# A nanobody against a MazG-like protein

The target is an NTP pyrophosphohydrolase MazG-like domain-containing protein from Campylobacterales, possibly one domain of it.

Target sequence: MKNLNKLIELVAYKHKLDTKRANPKYYTDMKWILGAIISEVEEVKEEMKPNNKAHLEDELSDILWGWLTLVENLKNKGLVGSHKDIFSRGLKKYEERILPLKGTSEDHAIWKEVKAKQKEALEEERITRLKEDKDATNTLRVG

Starting nanobody, numbered sequentially along the chain: DVQLVESGGGLVQPGGSLRLSCAASESIIRYHNMAWYRQGPGEQRELVAVIFAFDDTDYADSVKGRFTISRDNAKNMVYLLMSNLRPEDTAVYYCNRDEFDPWGQGTQVTVSS

A model of the two together, with the target as the first chain:
């Protein structure tokens, strides 16, 4: 966790540098960052061979860096919260899906039911946030 | 250590067309973002066109509708088809995948009557 927190700090620092570049759209463009992640996935495929631990770890780290970069840019555009908010959302999602599983054929139904409920909850959260944003916009300054 | 070589520039009249080519020494065009840039006299190098790793494209406003970027993965080539050229398109044109990579010599496009 200490190293991951440092990587998060480092990606925030790099983002500040990227906004100053001659072509900042290039470095902060979501399509460009997604394309770079695709490239790193292909490089992982190339390094999956015997006796290649260091190179494979290096390429896996580039996927992580790509993901951190994407999240940092989306956060600065106001489209998502922090990296840690996304970690929390993922943990809740997969704990709910995985902890009730039994290792039997019933697991497919359990997973589908939890997933369906989670999709409904996400939509309700979206609606609630819209109401909260509308209420905050309509609130007069109270002195 | 991949090298990208630009070609296809030249002198053309306003309203004319050119197709620039970017040749790669290896099969690196597939699965990478590729872009064309240009640098006019006394100007900074500017992004002109992008083809993303997932084949979507984007263009600078100044060239949108006139320029088309494409790639041919079998030939390891990226192209820039330029039509309805204007004097302000006069520049050295470069292709690259990353601004931190070394730049090639570029190819000169001159639009003049």
């Amino acid at each position: 966790m200490k190293n991951l927190n440092k990587l998060i700090e480092l990606v925030a620092y790099k983002h500040k540098l990227d906004t100053k570049r001659a072509n900042p759209k290039y470095y902060t463009d979501m399509k460009w960052i997604l394309g770079a992640i695709i490239s790193e996935v292909e490089e992982v495929k190339e390094e999956m061979k015997p006796n290649n631990k260091a190179h494979l770890e290096d390429e896996l780290s580039d996927i992580l860096w790509g993901w951190l970069t994407l999240v940092e840019n989306l956060k600065n555009k106001g489209l998502v919260g922090s990296h840690k908010d996304i970690f929390s959302r993922g943990l809740k999602k997969y704990e709910e899906r995985i902890l009730p599983l039994k290792g039997t054929s019933e697991d497919h139904a359990i997973w589908k039911e939890v997933k369906a409920k989670q999709k409904e909850a996400l939509e309700e959260e979206r609606i609630t946030r819209l109401k909260e944003d509308k209420d905050a916009t309509n609130t007069l300054r109270v002195g | 250590d991949v090298q990208l070589v630009e070609s296809g520039g030249g002198l053309v009249q306003p309203g004319g067309s050119l197709r620039l080519s970017c040749a790669a020494s290896e099969s690196i065009i597939r699965y990478h973002n590729m872009a064309w840039y240009r640098q006019g006299p006394g100007e900074q190098r500017e992004l002109v066109a992008v083809i993303f790793a997932f084949d979507d494209t984007d263009y600078a406003d100044s060239v949108k509708g006139r320029f088309t970027i494409s790639r041919d993965n079998a030939k390891n080539m990226v192209y820039l088809l330029m039509s309805n050229l204007r004097p302000e398109d006069t520049a050295v044109y470069y292709c690259n995948r990353d601004e931190f990579d070394p730049w090639g010599q570029g190819t000169q496009v001159t639009v003049s009557s």

All structures and effects on binding here are computed, so they are plausible guesses rather than measurements.

## CDR1 and its neighbouring loops

Problem: How does Y31F+N33L+R97E, in CDR1 and CDR3, compare with the starting design?

Solution: It is a far poorer predicted binder, with no reliable placement on the target. In the start, binder Tyr31 rests against target Glu42 and hydrogen-bonds through its backbone to target Ser39. Binder Asn33 lies against target Trp32 and Gly35 and bonds to the Trp32 backbone, which a leucine side chain cannot do. That loss is a plausible cause, but Phe31 also drops a hydroxyl, and Glu97 reverses a charge at the fringe of the interface.

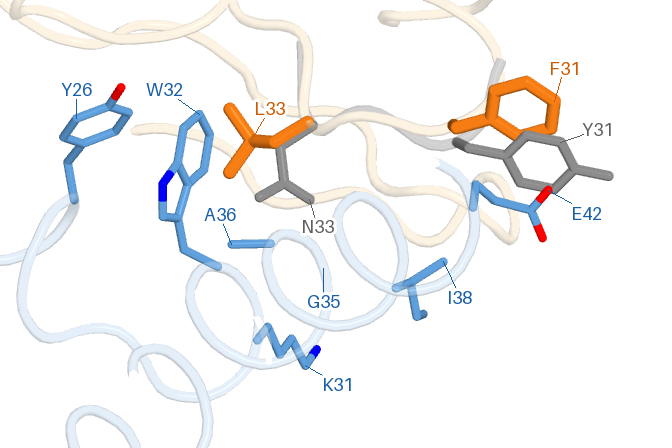
N33L and Y31F, overlaid on the earlier pose near target Trp32, Gly35 and Glu42, with old side chains gray, new ones orange and target residues blue. Here and below, any dashes link polar atoms that lie close in one sampled model; the text counts only contacts that most of the models share.

Problem: What happens with Y31R+D56E, in CDR1 and CDR2?

Solution: Predicted binding is essentially unchanged, so the start remains the running best. Binder Arg31 keeps the tyrosine's contacts and adds a salt bridge to target Glu42. Binder Glu56 pairs with target Lys31, just as the aspartate did. Both swaps appear tolerated, but the added charge pair brings no evident gain.

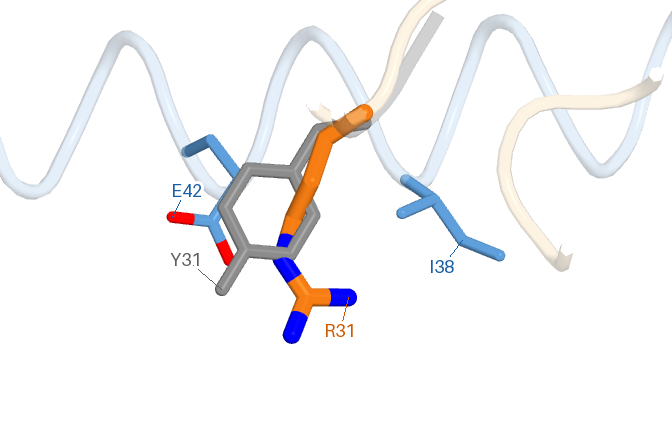
Y31R beside target Ile38 and Glu42.

Problem: How does Y31R+F54D+F100Y, with a swap in each CDR, fare?

Solution: It scores far below the start, and no dependable complex emerges. Since Arg31 was just tolerated, suspicion falls on the other swaps. Binder Phe54 covers target Lys31, Gly35 and Ile38, and a short, charged aspartate probably suits this largely nonpolar patch badly. Tyr100, which adds a hydroxyl to a ring lying against target Arg21, may also contribute.

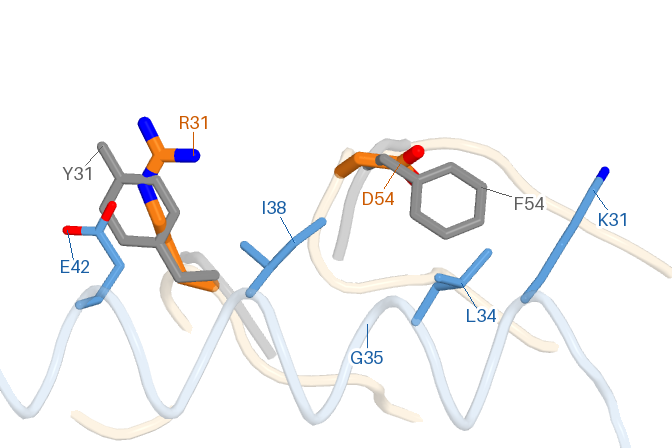
Y31R and F54D with target Lys31, Gly35, Ile38 and Glu42.

## CDR2, CDR3 and the surface around target Trp32

Problem: What does F52I+D58R do in CDR2?

Solution: The pair is predicted to weaken binding greatly, leaving the nanobody's position uncertain. Binder Phe52 lays a flat ring against target Lys31 and Trp32, a shape that branched isoleucine cannot copy. Binder Asp58 forms a salt bridge with target Lys25, where arginine would bring like charges together. Either change could explain the result.

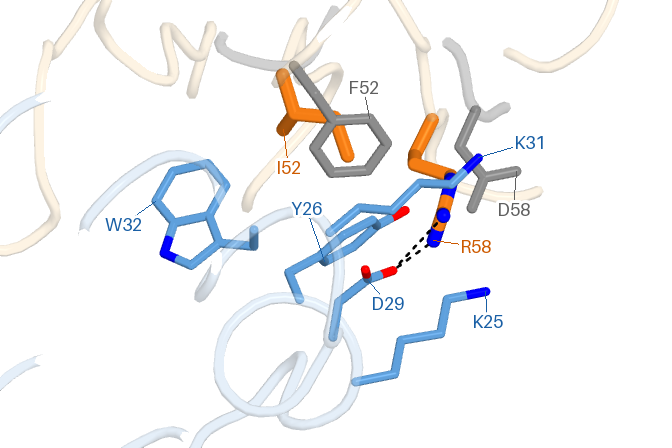
F52I and D58R near target Lys25, Lys31 and Trp32.

Problem: Where does N33L+R97L, in CDR1 and CDR3, stand against the start?

Solution: It comes out far behind in the prediction, without a settled binding mode. Binder Arg97 only grazes target Tyr26 and Trp32, whereas binder Asn33 bonds to the Trp32 backbone. Leucine at 33 has now fared badly alongside both an acidic and a nonpolar residue at 97. This points toward the asparagine, although both variants also remove Arg97, which might support the nanobody's own loop.

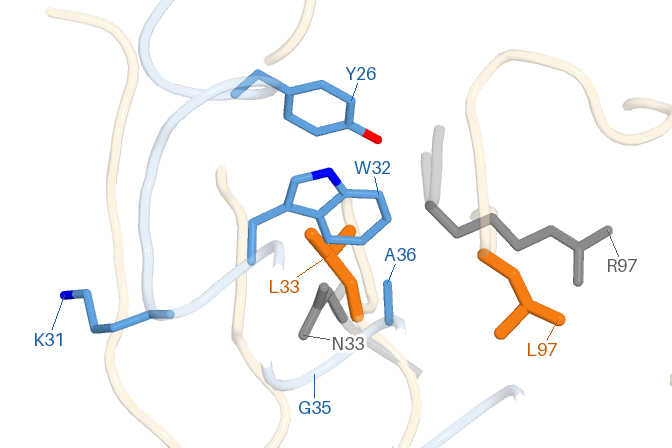
N33L and R97L near target Tyr26, Trp32 and Gly35.

Problem: What is the effect of F52Y+D56E+E99M, in CDR2 and CDR3?

Solution: It is predicted to strengthen binding and becomes the running best. Binder Tyr52 keeps a ring against target Lys31 and Trp32, and now also touches and hydrogen-bonds to target Asp29. Binder Glu56 retains the salt bridge to target Lys31 while lying more closely along it.

Binder Met99 gives up the glutamate's hydrogen bonds to target Asn23 and Tyr27 and nestles against Tyr26 and Tyr27, as a flexible nonpolar chain readily can. The backbone of framework Leu47 also switches its bond from target Asn23 to Tyr26. All three swaps carry forward, with their individual shares unknown.

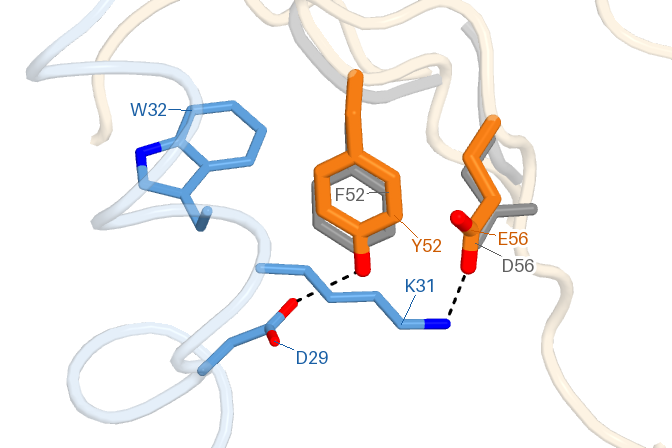
F52Y and D56E with target Asp29, Lys31 and Trp32.

## The loops along the target helix

Problem: How does I29P+Y31R+F54W, in CDR1 and CDR2, compare with the running best?

Solution: This variant is a better predicted binder, and all three swaps are kept. Binder Ile29 had no lasting contact, but Pro29 sits against target Ser39, Glu42 and Glu43, perhaps because proline restricts the loop's shape. Binder Arg31 reaches target Ile38 as well as Glu42 and keeps the backbone bond to Ser39, while binder His32 eases away from that serine.

Binder Trp54 still covers target Lys31 and Ile38, exchanging Gly35 for Leu34. Its broader ring plausibly suits this nonpolar stretch of helix.

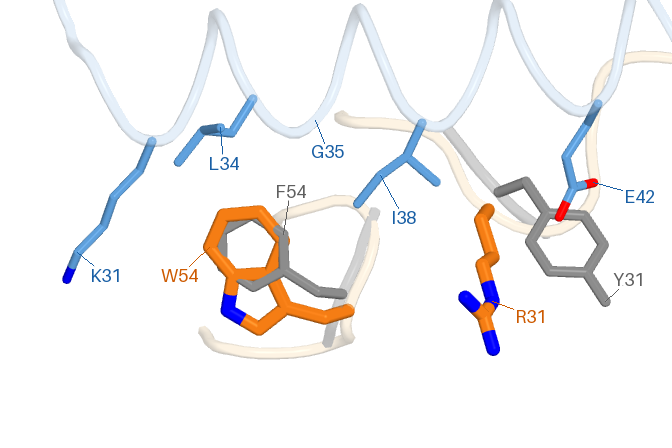
F54W and Y31R along target Lys31, Leu34, Ile38 and Glu42.

Problem: What follows from R31A+Y52H+W54S, in the same two loops?

Solution: The variant scores far below the running best and cannot be placed with confidence. Binder Ala31 lacks the arginine's reach toward target Ile38 and Glu42. His52 is shorter than the tyrosine that bonds to target Asp29, and Ser54 has no ring to cover target Leu34 and Ile38. The combined loss of contact surface is a likely explanation.

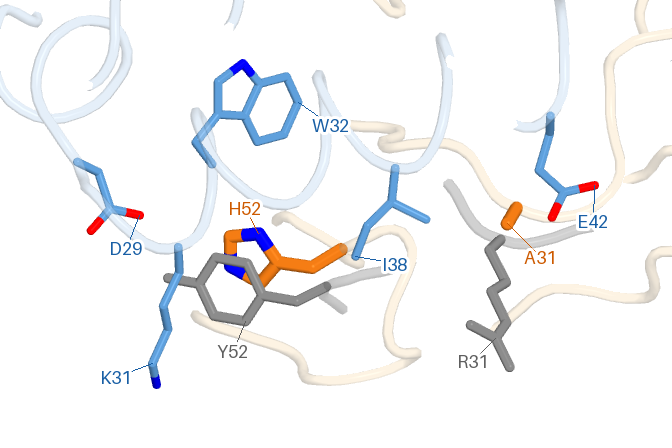
Y52H and R31A near target Asp29, Trp32, Ile38 and Glu42.

## CDR1 and CDR3 at the centre and rim

Problem: How does the prediction respond to N33I+F100H, in CDR1 and CDR3?

Solution: Predicted binding weakens sharply, and no trustworthy arrangement is found. Like leucine, binder Ile33 has no side-chain group that can bond to the backbone of target Trp32. His100 also puts a smaller, more polar ring where phenylalanine touches target Lys14, Arg21 and Tyr27. The case for Asn33 grows, though it remains circumstantial.

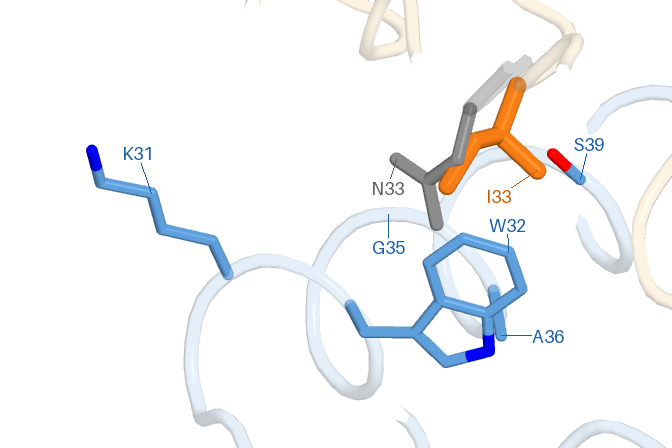
N33I beside target Trp32, Gly35 and Ala36.

Problem: And what of I28L+F100M, also in CDR1 and CDR3?

Solution: It comes out ahead in the prediction and takes over as the running best. Neither isoleucine nor leucine at binder position 28 stays in touch with the target. Binder Met100 only brushes target Lys14, Arg21 and Tyr27, and binder Arg31 loses its backbone bond to target Ser39. The contacts do not explain the gain, but a ring at 100 is evidently not required.

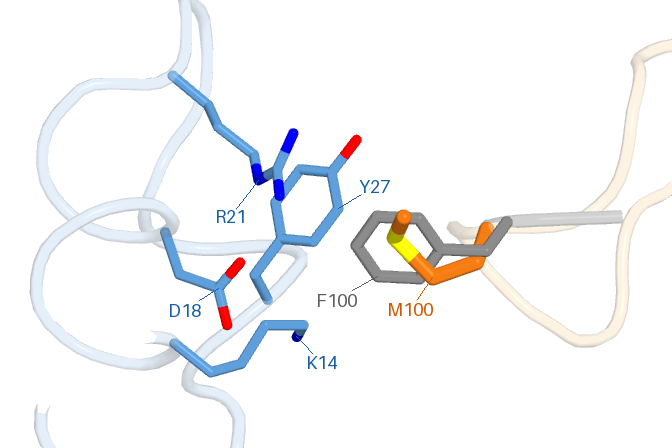
F100M near target Lys14, Arg21 and Tyr27.

## CDR1 and CDR2 opposite target Ile38

Problem: What does H32N+A53W, in CDR1 and CDR2, do to the running best?

Solution: It gives a much poorer predicted binder whose docking is unresolved. Binder His32 has only a glancing contact with target Ser39, but binder Ala53 fits against target Gly35 and Ile38. Glycine lets a partner come very close to a helix, so tryptophan probably has too little room here. An effect of Asn32 on the loop cannot be excluded.

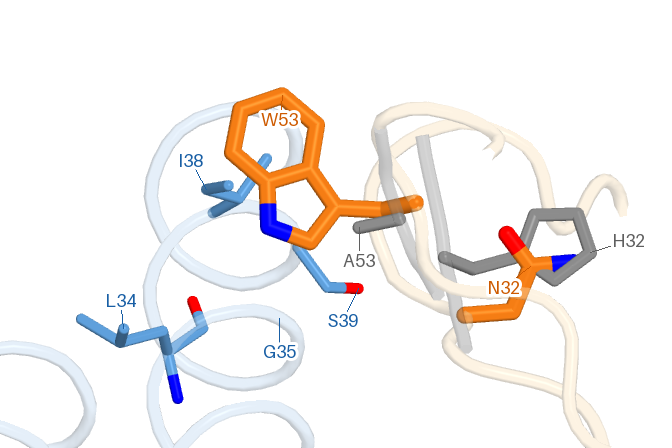
A53W and H32N, overlaid on the earlier pose near target Gly35, Ile38 and Ser39.

Problem: How does R30K+R31G+V50N, in CDR1 and CDR2, fare?

Solution: It scores below the running best, in which binder Arg30 and Arg31 both form salt bridges with target Glu42. Binder Lys30 drifts out of contact, losing its bridge but also escaping the nearby positive charge of target Lys45. Gly31 gains backbone bonding to target Ser39 but has no side chain for Ile38 or Glu42.

Binder Asn50 still touches target Trp32, now with a polar group in place of valine. The lost bridges and nonpolar contact probably outweigh the new bonding.

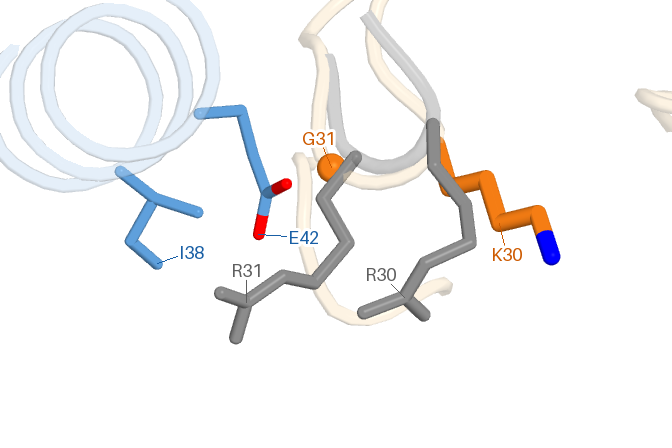
R31G and R30K near target Ile38 and Glu42.

Problem: What if two starting residues return, in W54F+M99E?

Solution: The reversal is predicted to weaken binding. Binder Phe54 touches target Lys31 but misses Leu34 and Ile38. Binder Glu99 stays against target Tyr26 and Tyr27 and gains a backbone hydrogen bond with Tyr26, while framework Leu47 loses its hold on that tyrosine. Binder Arg31 regains its bond to target Ser39, to no net benefit. The result supports Trp54 and Met99 as a pair, probably for their nonpolar contact.

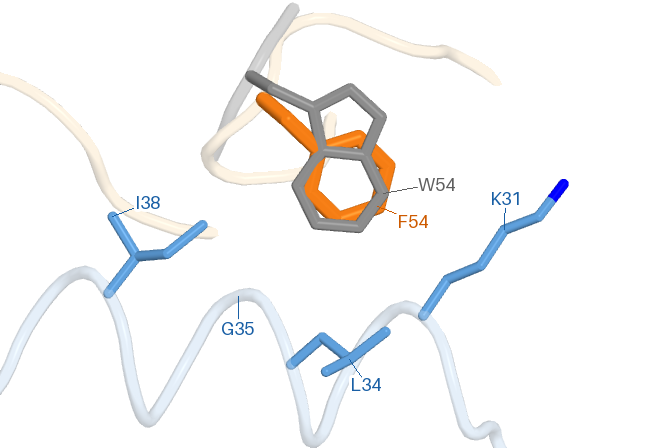
W54F with target Lys31, Leu34, Gly35 and Ile38.

Problem: How does R31K+Y52D+N96D, spread across the three CDRs, compare?

Solution: It falls far behind in the prediction, with no convincing fit to the target. Lysine at binder position 31 keeps the charge that pairs with target Glu42, so it looks the mildest swap. Binder Asp52 removes the ring against target Trp32 and would set a negative charge near target Asp29, making it the leading suspect. Asp96 adds another acid where asparagine skims target Trp32.

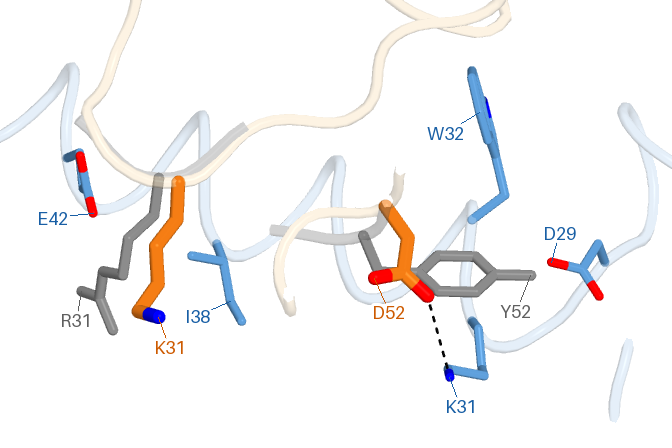
Y52D and R31K near target Asp29, Trp32, Ile38 and Glu42.

Problem: What does R31T+N33D+Y52H, in CDR1 and CDR2, bring?

Solution: It is predicted to weaken binding severely, and its position on the target is unclear. Binder Thr31 cannot form a salt bridge with target Glu42, and His52 may fall short of target Asp29. Binder Asp33 keeps asparagine's shape but replaces the hydrogen-bond-donating amide with a charge, probably a poor match for the backbone of target Trp32. Any of these could be responsible.

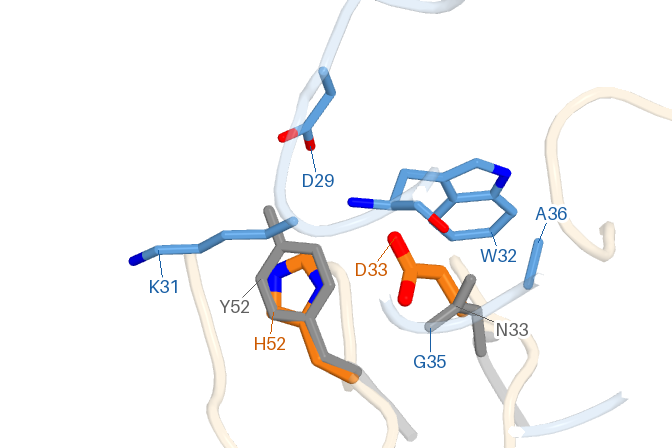
Y52H and N33D, overlaid on the earlier pose near target Asp29, Trp32 and Gly35.

## The whole interface

The overall best carries I28L+I29P+Y31R+F52Y+F54W+D56E+E99M+F100M. It is a far better predicted binder than the start, though confidence in its interface is only moderate.

Final sequence: DVQLVESGGGLVQPGGSLRLSCAASESLPRRHNMAWYRQGPGEQRELVAVIYAWDETDYADSVKGRFTISRDNAKNMVYLLMSNLRPEDTAVYYCNRDMMDPWGQGTQVTVSS

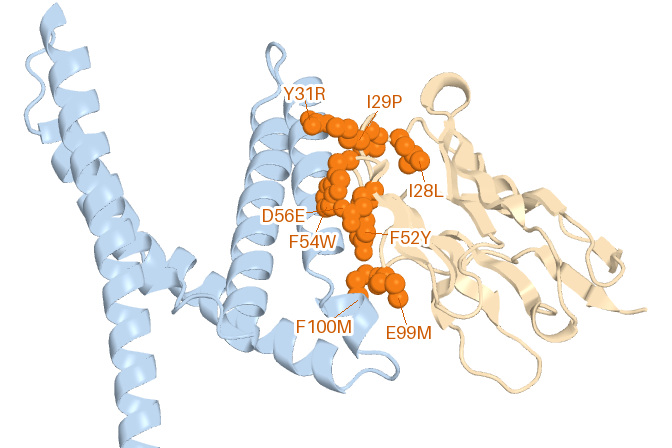
The final complex, with the target pale blue, the binder pale orange and side chains that differ from the start as orange spheres.

Because the swaps came in groups, preferences at single positions are inferences. The predictions favor surrounding target Trp32 with binder Ala35, Val50 and Tyr52, while binder Asn33 bonds to its backbone. Position 52 seems to need a six-membered aromatic ring, with tyrosine also reaching target Asp29. Along the helix, they favor small Ala53 opposite target Gly35 and broad Trp54 over target Leu34 and Ile38.

On one flank, the favored design sets Met99 against target Tyr26 and Tyr27, with framework Tyr37 and Leu47 also meeting Tyr26. On the other, binder Pro29, Arg30 and Arg31 gather around target Glu42. An acid at binder position 56 pairs with target Lys31.

The predictions argue against replacing Asn33, putting isoleucine, histidine or aspartate at 52, adding bulk at 53, or placing a small polar residue at 54. They favor preserving a close fit around target Trp32 and its helix over trading that fit for extra polar bonds.